# Mutating an antibody Fv against the regulator TrmB

The target is TrmB, a sugar-specific transcriptional regulator from Halobacteria; the sequence used may be only one of its domains. The binder is an antibody Fv, a VH paired with a VL. Structures and binding outcomes alike are computed predictions, and nothing here has been measured.

Target sequence: MQRPIQSNSPSGTGLSTMPADLESPRAKLVYLYLSTQGDASITDLQNGLEMKKLSLYSILGTLRERGLVDQDAERYRIA

Starting design: VH: EVQLVQSGPELKKPGASVKVSCKASGYTFTYFAINWVRQAPGQGLEWMGWIVTDNSDITYADDFKGRFVFSLDTSVSTAYLQISSLKAEDTAVYYCERVGERNNWGQGTLVTVSS VL: DIQVTQSPSSLSASVGDRVTITCITSTDVDSELNWYQQKPGKVPKLLISGDNELQPGVPSRFSGSGSGTDFTLTISSLQPEDVATYYCLQIYDTPLTFGQGTKVEIK

Residues are numbered sequentially along each chain, not by an antibody scheme. In the starting model, VH Y31 and F32 (CDR-H1) pack around target G61, T62, R64 and E65, while VH R98 (CDR-H3) pairs with E65. VH W50 and V52 (CDR-H2) pack near target L54 and Y57, with VH D54 and D57 pairing with R64 and K53. The VL covers target R26 with D30 and E32 (CDR-L1), and K52 with Y92 and D93 (CDR-L3). The target thus offers a small greasy patch ringed by charges. Each trial is compared with the baseline, the best design so far.

## Trial 1: VH F32L and VH R98Q

The F32L and R98Q variant is predicted to bind the target far worse, so the starting design remains the baseline. Before the change, VH F32 packs on target G61, T62 and E65, and VH R98 forms a salt bridge with E65. The model places neither replacement reliably, so their contacts can't be described. A likely reason is that leucine lacks the aromatic ring and glutamine lacks the charge that E65 was paired with.

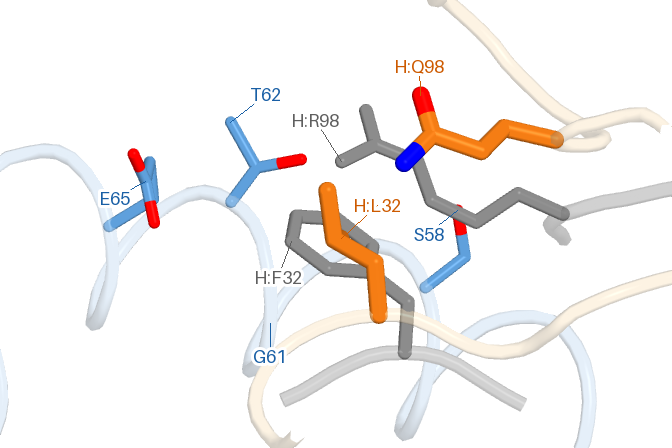
VH F32L and R98Q near target G61, T62 and E65, with old side chains in gray, new ones in orange and target residues in blue. Only one of the repeated predictions is pictured each time, with dashes for its possible hydrogen bonds; a bond that most other predictions lack is treated as absent in the text.

## Trial 2: VH A33V and VH G100A

The likely effect of A33V with G100A is that predicted binding gets far stronger, and both mutations are carried into a new baseline. VH A33 (CDR-H1) had no steady contact; V33 packs on target Y57. VH G100 (CDR-H3) only grazed S58; A100 makes a backbone hydrogen bond to it. VH T28 and E101 also gain hydrogen bonds, to E65 and S24. The price is W50's packing on Y57 and two salt bridges, VH D54 to R64 and VL D30 to R26. Valine's larger greasy surface probably suits Y57, but the two mutations aren't separated.

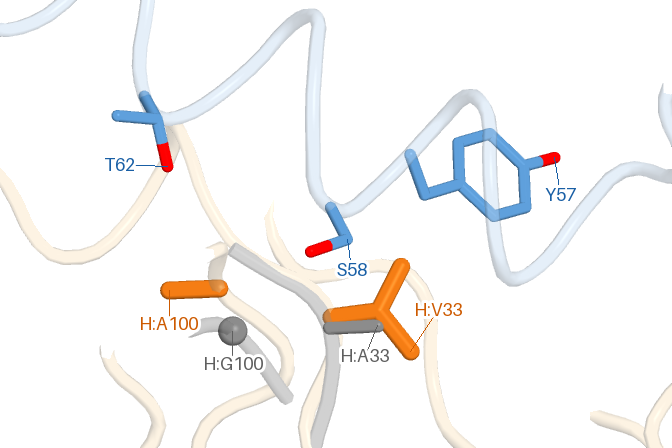
VH A33V and G100A beside target Y57, S58 and T62.

## Trial 3: VH T30E and VH W50V

If T30E and W50V were made together, predicted binding would probably be compromised, and the baseline stands. VH residue 30 (CDR-H1) makes only slight contact with target R64 either way. VH W50 packs on target L54, whereas V50 just grazes it. VH V99 loses its packing on L54 and S58, and A100 its backbone hydrogen bond to S58. New VL contacts with R26 and K52 don't make up for this in the prediction. Valine's smaller surface probably leaves L54 less well covered.

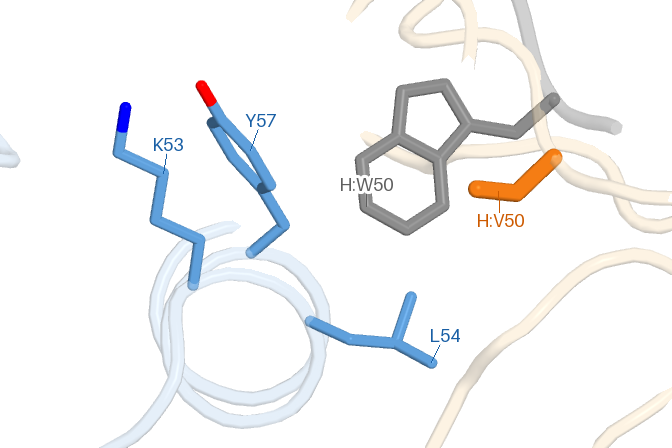
VH W50V near target K53, L54 and Y57.

## Trial 4: VH Y27R and VH N35W

When Y27R and N35W are applied, contact with the target is predicted to weaken badly, so neither is kept. Both original CDR-H1 residues are peripheral: VH Y27 lightly touches target E65, and VH N35 lightly touches L54. Neither new side chain has a trustworthy placement. Tryptophan is much bulkier than asparagine and may not be accommodated at position 35, but the contacts alone don't explain so large a loss.

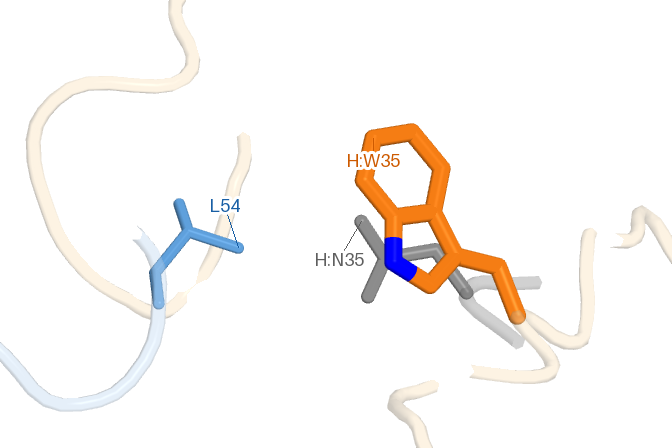
VH N35W near target L54.

## Trial 5: VH A100D and VL E32D

A100D together with E32D is predicted to make binding far weaker, and the baseline is unchanged. VH A100 loses its backbone hydrogen bond to target S58 when it becomes aspartate. VL E32 (CDR-L1) pairs with R26, hydrogen-bonds to S55 and the backbone of K52, and packs on K52; D32 keeps only the salt bridge. Aspartate has the same charge but is shorter, which probably limits its reach. VH R98 regains its salt bridge with E65, yet the prediction still falls.

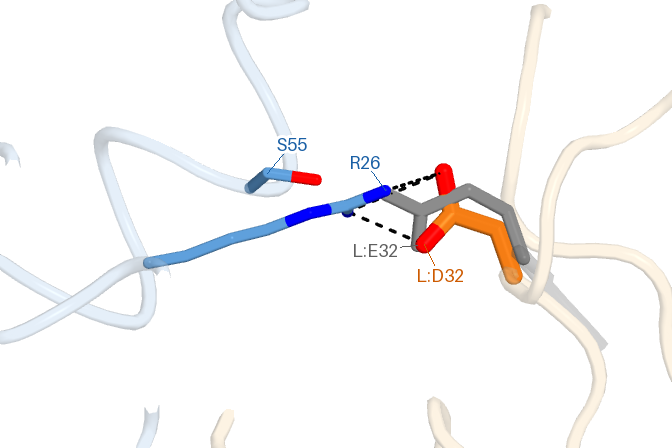
VL E32D near target R26 and S55, with the old binder laid onto the new pose.

## Trial 6: VH Y31M and VL Y92F

The Y31M and Y92F variant is expected to bind the target far worse, and the baseline holds. VH Y31 packs on target R64 and E65; VL Y92 packs on K52. Neither M31 nor F92 is placed with confidence. Methionine gives up an aromatic ring, while phenylalanine differs from tyrosine only by a hydroxyl, so the loss of the ring at VH 31 may matter more. The trial can't settle that.

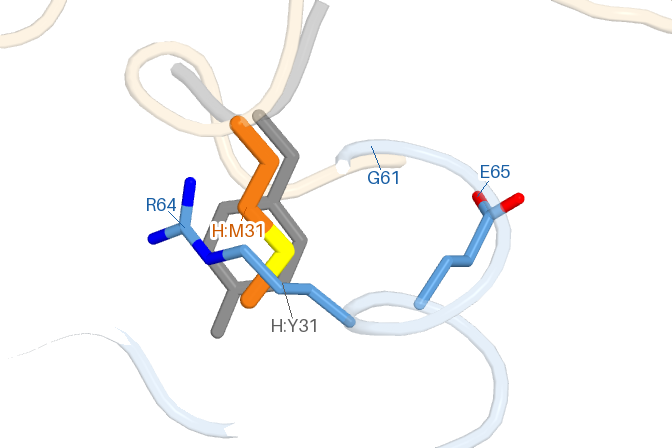
VH Y31M near target G61, R64 and E65.

## Trial 7: VH D54L and VL D51R

The likely effect of D54L with D51R is that predicted binding gets weaker, so the baseline keeps both aspartates. VH D54 only grazes target R64 and Q71 in this baseline, and L54 does little more against Q71 and A73. VL D51 (CDR-L2) packs on R26, but R51 has no steady contact, and neighboring VL G50 loses its backbone hydrogen bond to R26. Bringing a second positive charge toward R26 probably explains part of the loss.

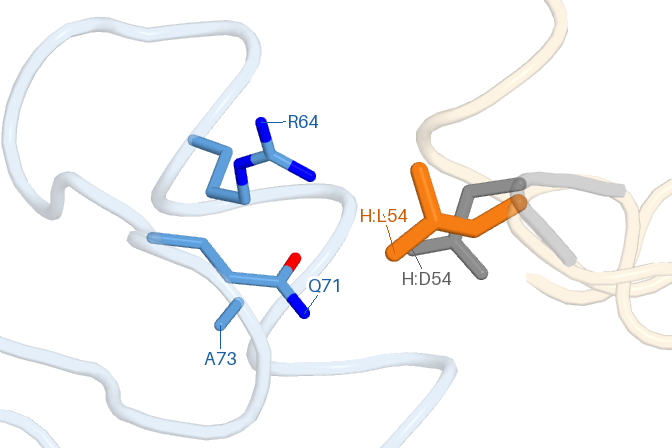
VH D54L near target R64, Q71 and A73.

## Trial 8: VH E101W and VL G50A

If E101W and G50A were made, the predicted binding would probably be compromised, and neither goes forward. VH E101 hydrogen-bonds to target S24 and S58 and packs on I59 and T62. W101 keeps the backbone hydrogen bonds to S58 and T62 but otherwise only packs, on S24 and T62. VL A50 merely grazes R26, where G50 made a backbone hydrogen bond. Losing the polar carboxylate near two serines is a plausible cause, though VH T28's bonds to E65 vanish too.

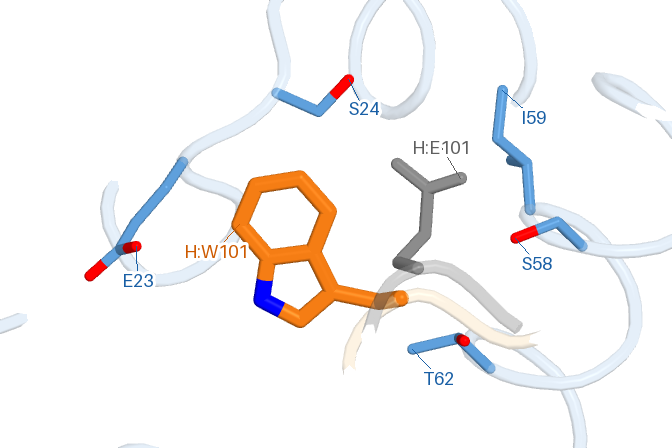
VH E101W among target E23, S24, S58, I59 and T62.

## Trial 9: VH Y27M and VL D51F

When Y27M and D51F are applied, contact with the target is predicted to weaken severely, leaving the baseline in place. VH residue 27 touches target E65 only lightly, before and after. VL D51 packs on R26, while F51 finds no steady partner; phenylalanine has no charge to offer that arginine, a possible reason for part of the loss. Elsewhere, VH F32 no longer packs on T62, and E101 loses its hydrogen bond to S24 and its packing on I59.

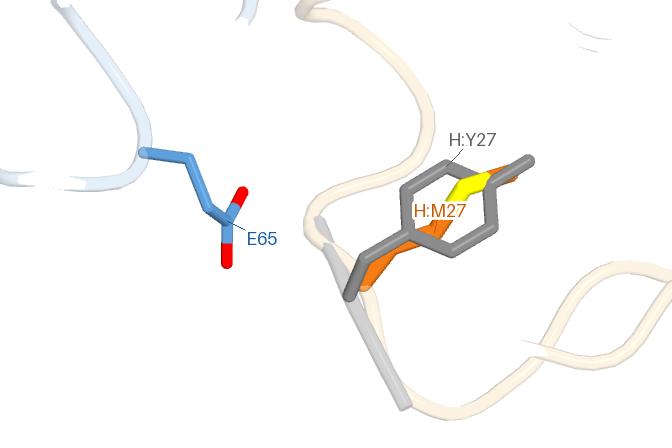
VH Y27M near target E65.

## Trial 10: VL G50A and VL E53K

G50A plus E53K makes predicted binding weaker, and the baseline is retained. VL E53 (CDR-L2) packs on target S24, P25 and R26, hydrogen-bonds to S24 and the R26 backbone, and pairs with R26. K53 only grazes E23, and A50 has no steady contact. Lysine's positive charge probably sits poorly near R26. Salt bridges return at VH D54, VH D57 and VL D30, but they don't rescue the prediction.

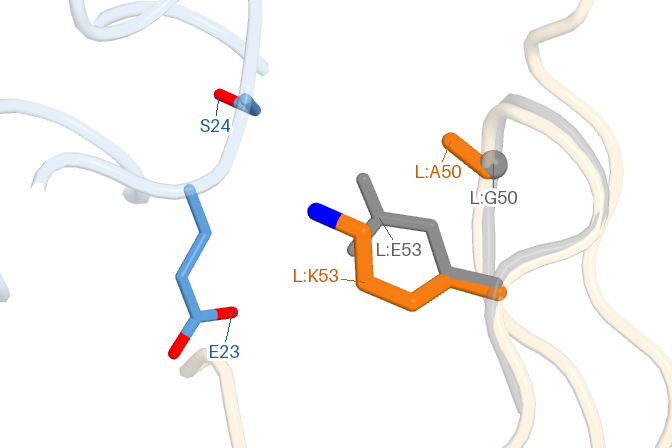
VL G50A and E53K near target E23 and S24, with the old binder laid onto the new pose.

## Trial 11: VL G50W and VL E53Y

The G50W and E53Y variant is predicted to bind about as well as the baseline, with no gain and no loss, so it isn't adopted. W50 packs on target S24, R26, S55 and I59 and hydrogen-bonds to S55, replacing G50's backbone bond to R26. Y53 packs on E23, S24 and P25 but gives up E53's polar contacts and salt bridge. The new aromatic surface probably offsets the lost polar contacts.

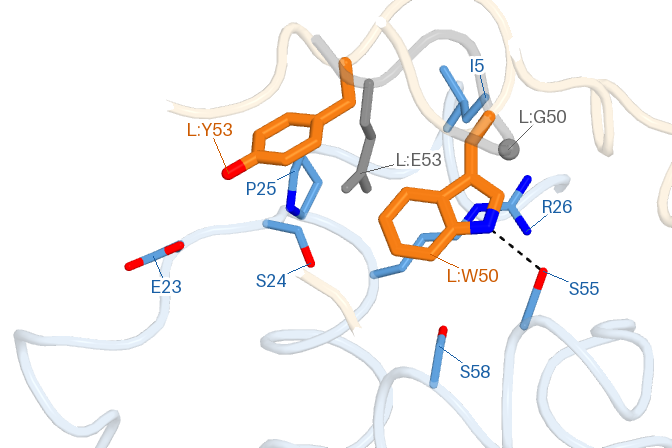
VL G50W and E53Y among target I5, E23, S24, P25, R26, S55 and S58.

## Trial 12: VH Y31L and VH N35S

The likely effect of Y31L with N35S is that predicted binding gets much weaker, and the baseline remains. L31 still packs on target R64 and E65, as Y31 did, while S35 loses N35's slight touch on L54. VH T28 loses its hydrogen bonds to E65, and VH D57 now lies close to E74, a like charge. Leucine has no aromatic ring, which may make its packing poorer even against the same residues.

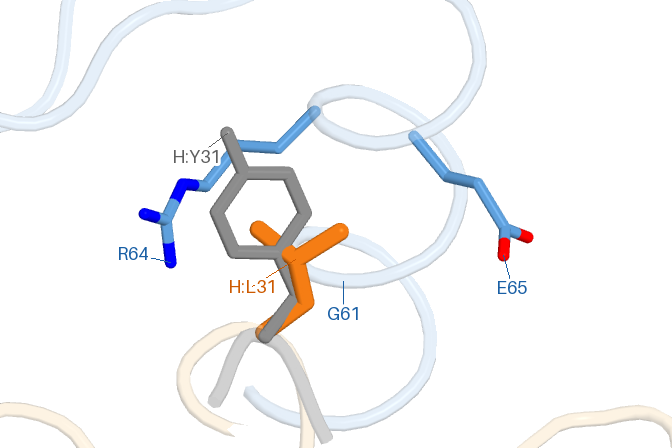
VH Y31L near target G61, R64 and E65.

## Trial 13: VH R102K and VL I91P

If R102K and I91P were made, predicted binding would probably be compromised, so both are set aside. VH R102 (CDR-H3) only brushes target E23, and K102 has no steady contact. VL I91 (CDR-L3) packs on L54, where P91 makes only slight contact. Proline presents less greasy surface, a probable contributor. VL D51 and L96 gain contacts with R26 and L54, but VH A100 loses its backbone hydrogen bond to S58.

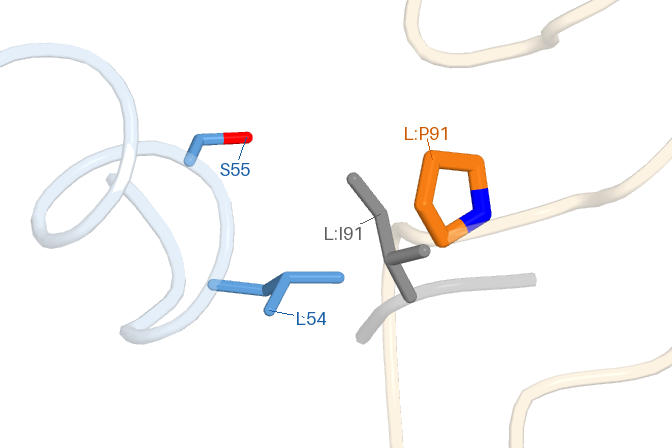
VL I91P near target L54 and S55.

## Trial 14: VH T28Y and VH Y31L

When T28Y and Y31L are applied, contact with the target is predicted to weaken greatly, and the baseline is untouched. VH T28 makes both side-chain and backbone hydrogen bonds to target E65; Y28 only grazes it. L31 again packs on R64 and E65. Losing the polar anchors to E65 probably hurts, and Y31L again accompanies a large predicted loss, though never alone.

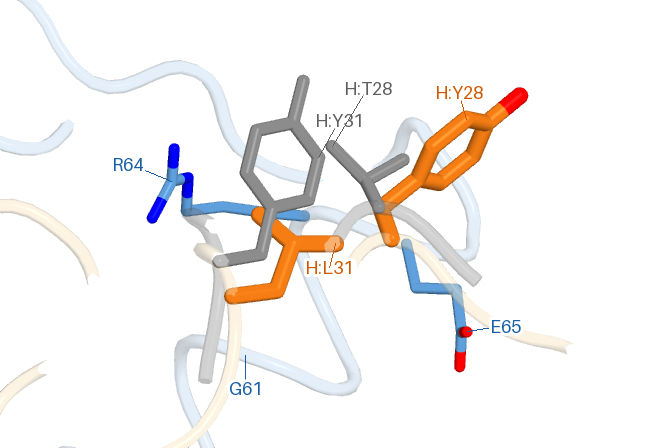
VH T28Y and Y31L near target G61, R64 and E65.

## Trial 15: VH A100G and VL Y92D

A100G with Y92D makes binding far weaker in the prediction, so the baseline keeps A100 and Y92. G100 preserves the backbone hydrogen bond to target S58. D92 still packs on K52 and even adds a salt bridge. The direct contacts therefore don't explain the drop; the clearest loss is at VH E101, which gives up its hydrogen bonds to S24 and S58 and its packing on I59.

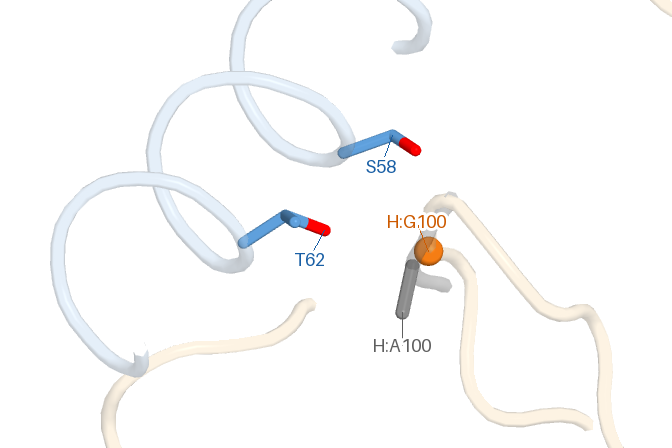
VH A100G near target S58 and T62.

## Trial 16: VH T30V and VL G50F

The T30V and G50F variant is predicted to bind the target worse, and it is not carried forward. V30 grazes target R64 just as T30 did. F50 packs on R26 in place of G50's backbone hydrogen bond. VH D54 regains its salt bridge with R64, but E101 loses its hydrogen bond to S58 and its backbone bond to T62. Those lost polar contacts may outweigh the new packing.

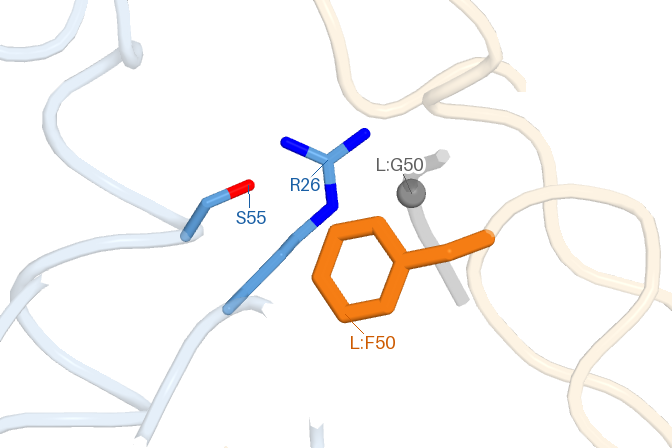
VL G50F near target R26 and S55.

## Trial 17: VH D54R and VL E53Y

The likely effect of D54R with E53Y is that predicted binding gets stronger, and both mutations enter the new baseline. VH D54 only grazed target R64 and Q71; R54 forms a salt bridge with E74 and hydrogen-bonds to the backbone of A73. VL Y53 packs on S24 and P25 but loses E53's polar contacts, including its salt bridge with R26. Opposite charges at R54 and E74 probably help. E53Y was level with the baseline alongside G50W, which hints that R54 matters more without proving it.

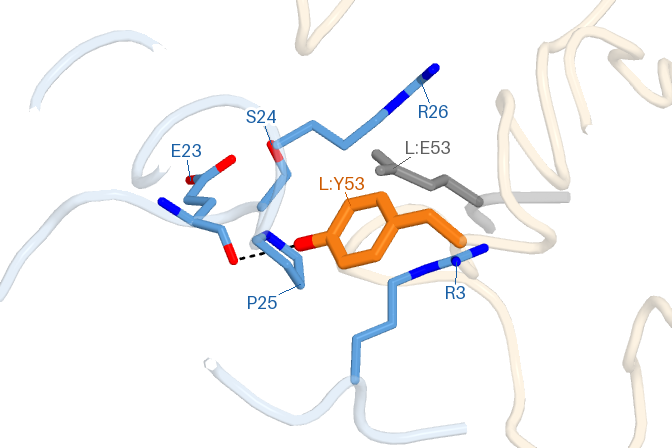
VL E53Y among target R3, E23, S24, P25 and R26.

## The final design

The best design overall is the one from trial 17. It carries VH A33V, D54R and G100A and VL E53Y, and is predicted to bind far better than the start.

Final design: VH: EVQLVQSGPELKKPGASVKVSCKASGYTFTYFVINWVRQAPGQGLEWMGWIVTRNSDITYADDFKGRFVFSLDTSVSTAYLQISSLKAEDTAVYYCERVAERNNWGQGTLVTVSS VL: DIQVTQSPSSLSASVGDRVTITCITSTDVDSELNWYQQKPGKVPKLLISGDNYLQPGVPSRFSGSGSGTDFTLTISSLQPEDVATYYCLQIYDTPLTFGQGTKVEIK

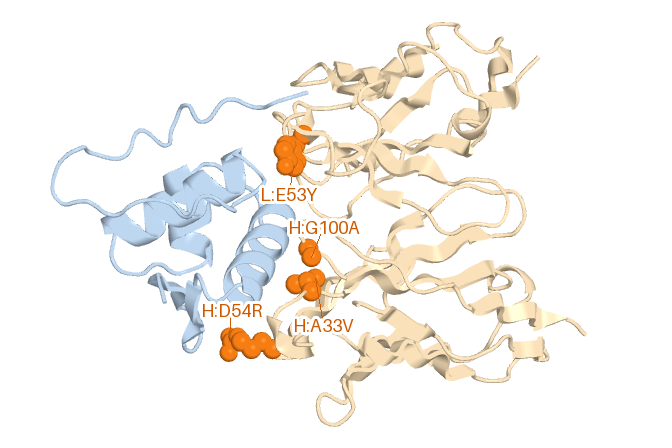
The whole final complex, with the target in pale blue, the binder in pale orange and the side chains that differ from the start as orange spheres.

## What this target wants from a binder

The predictions favor an aromatic CDR-H1 edge against target G61, T62, R64 and E65. Replacing VH Y31 with leucine or methionine always accompanies a large predicted loss, as does F32L, though always beside a second mutation. T28 is best kept for its hydrogen bonds to E65.

Around target L54 and Y57, they favor greasy surface: VH V33 and W50, and VL I91. In CDR-H3, A100 looks better than glycine or aspartate, and E101 appears valuable for its polar contacts with S24 and S58, but every one of those comparisons involves paired mutations.

Charge should complement the target. Near R26, VL E32 and D51 suit the site, and added lysine or arginine is best avoided. VL 53 accepts a neutral tyrosine, while VH R54 suits the acidic E74. VL Y92 is worth keeping over K52, even though the contacts don't fully say why. VL G50 remains unclear: alanine and phenylalanine accompany predicted losses, tryptophan no change.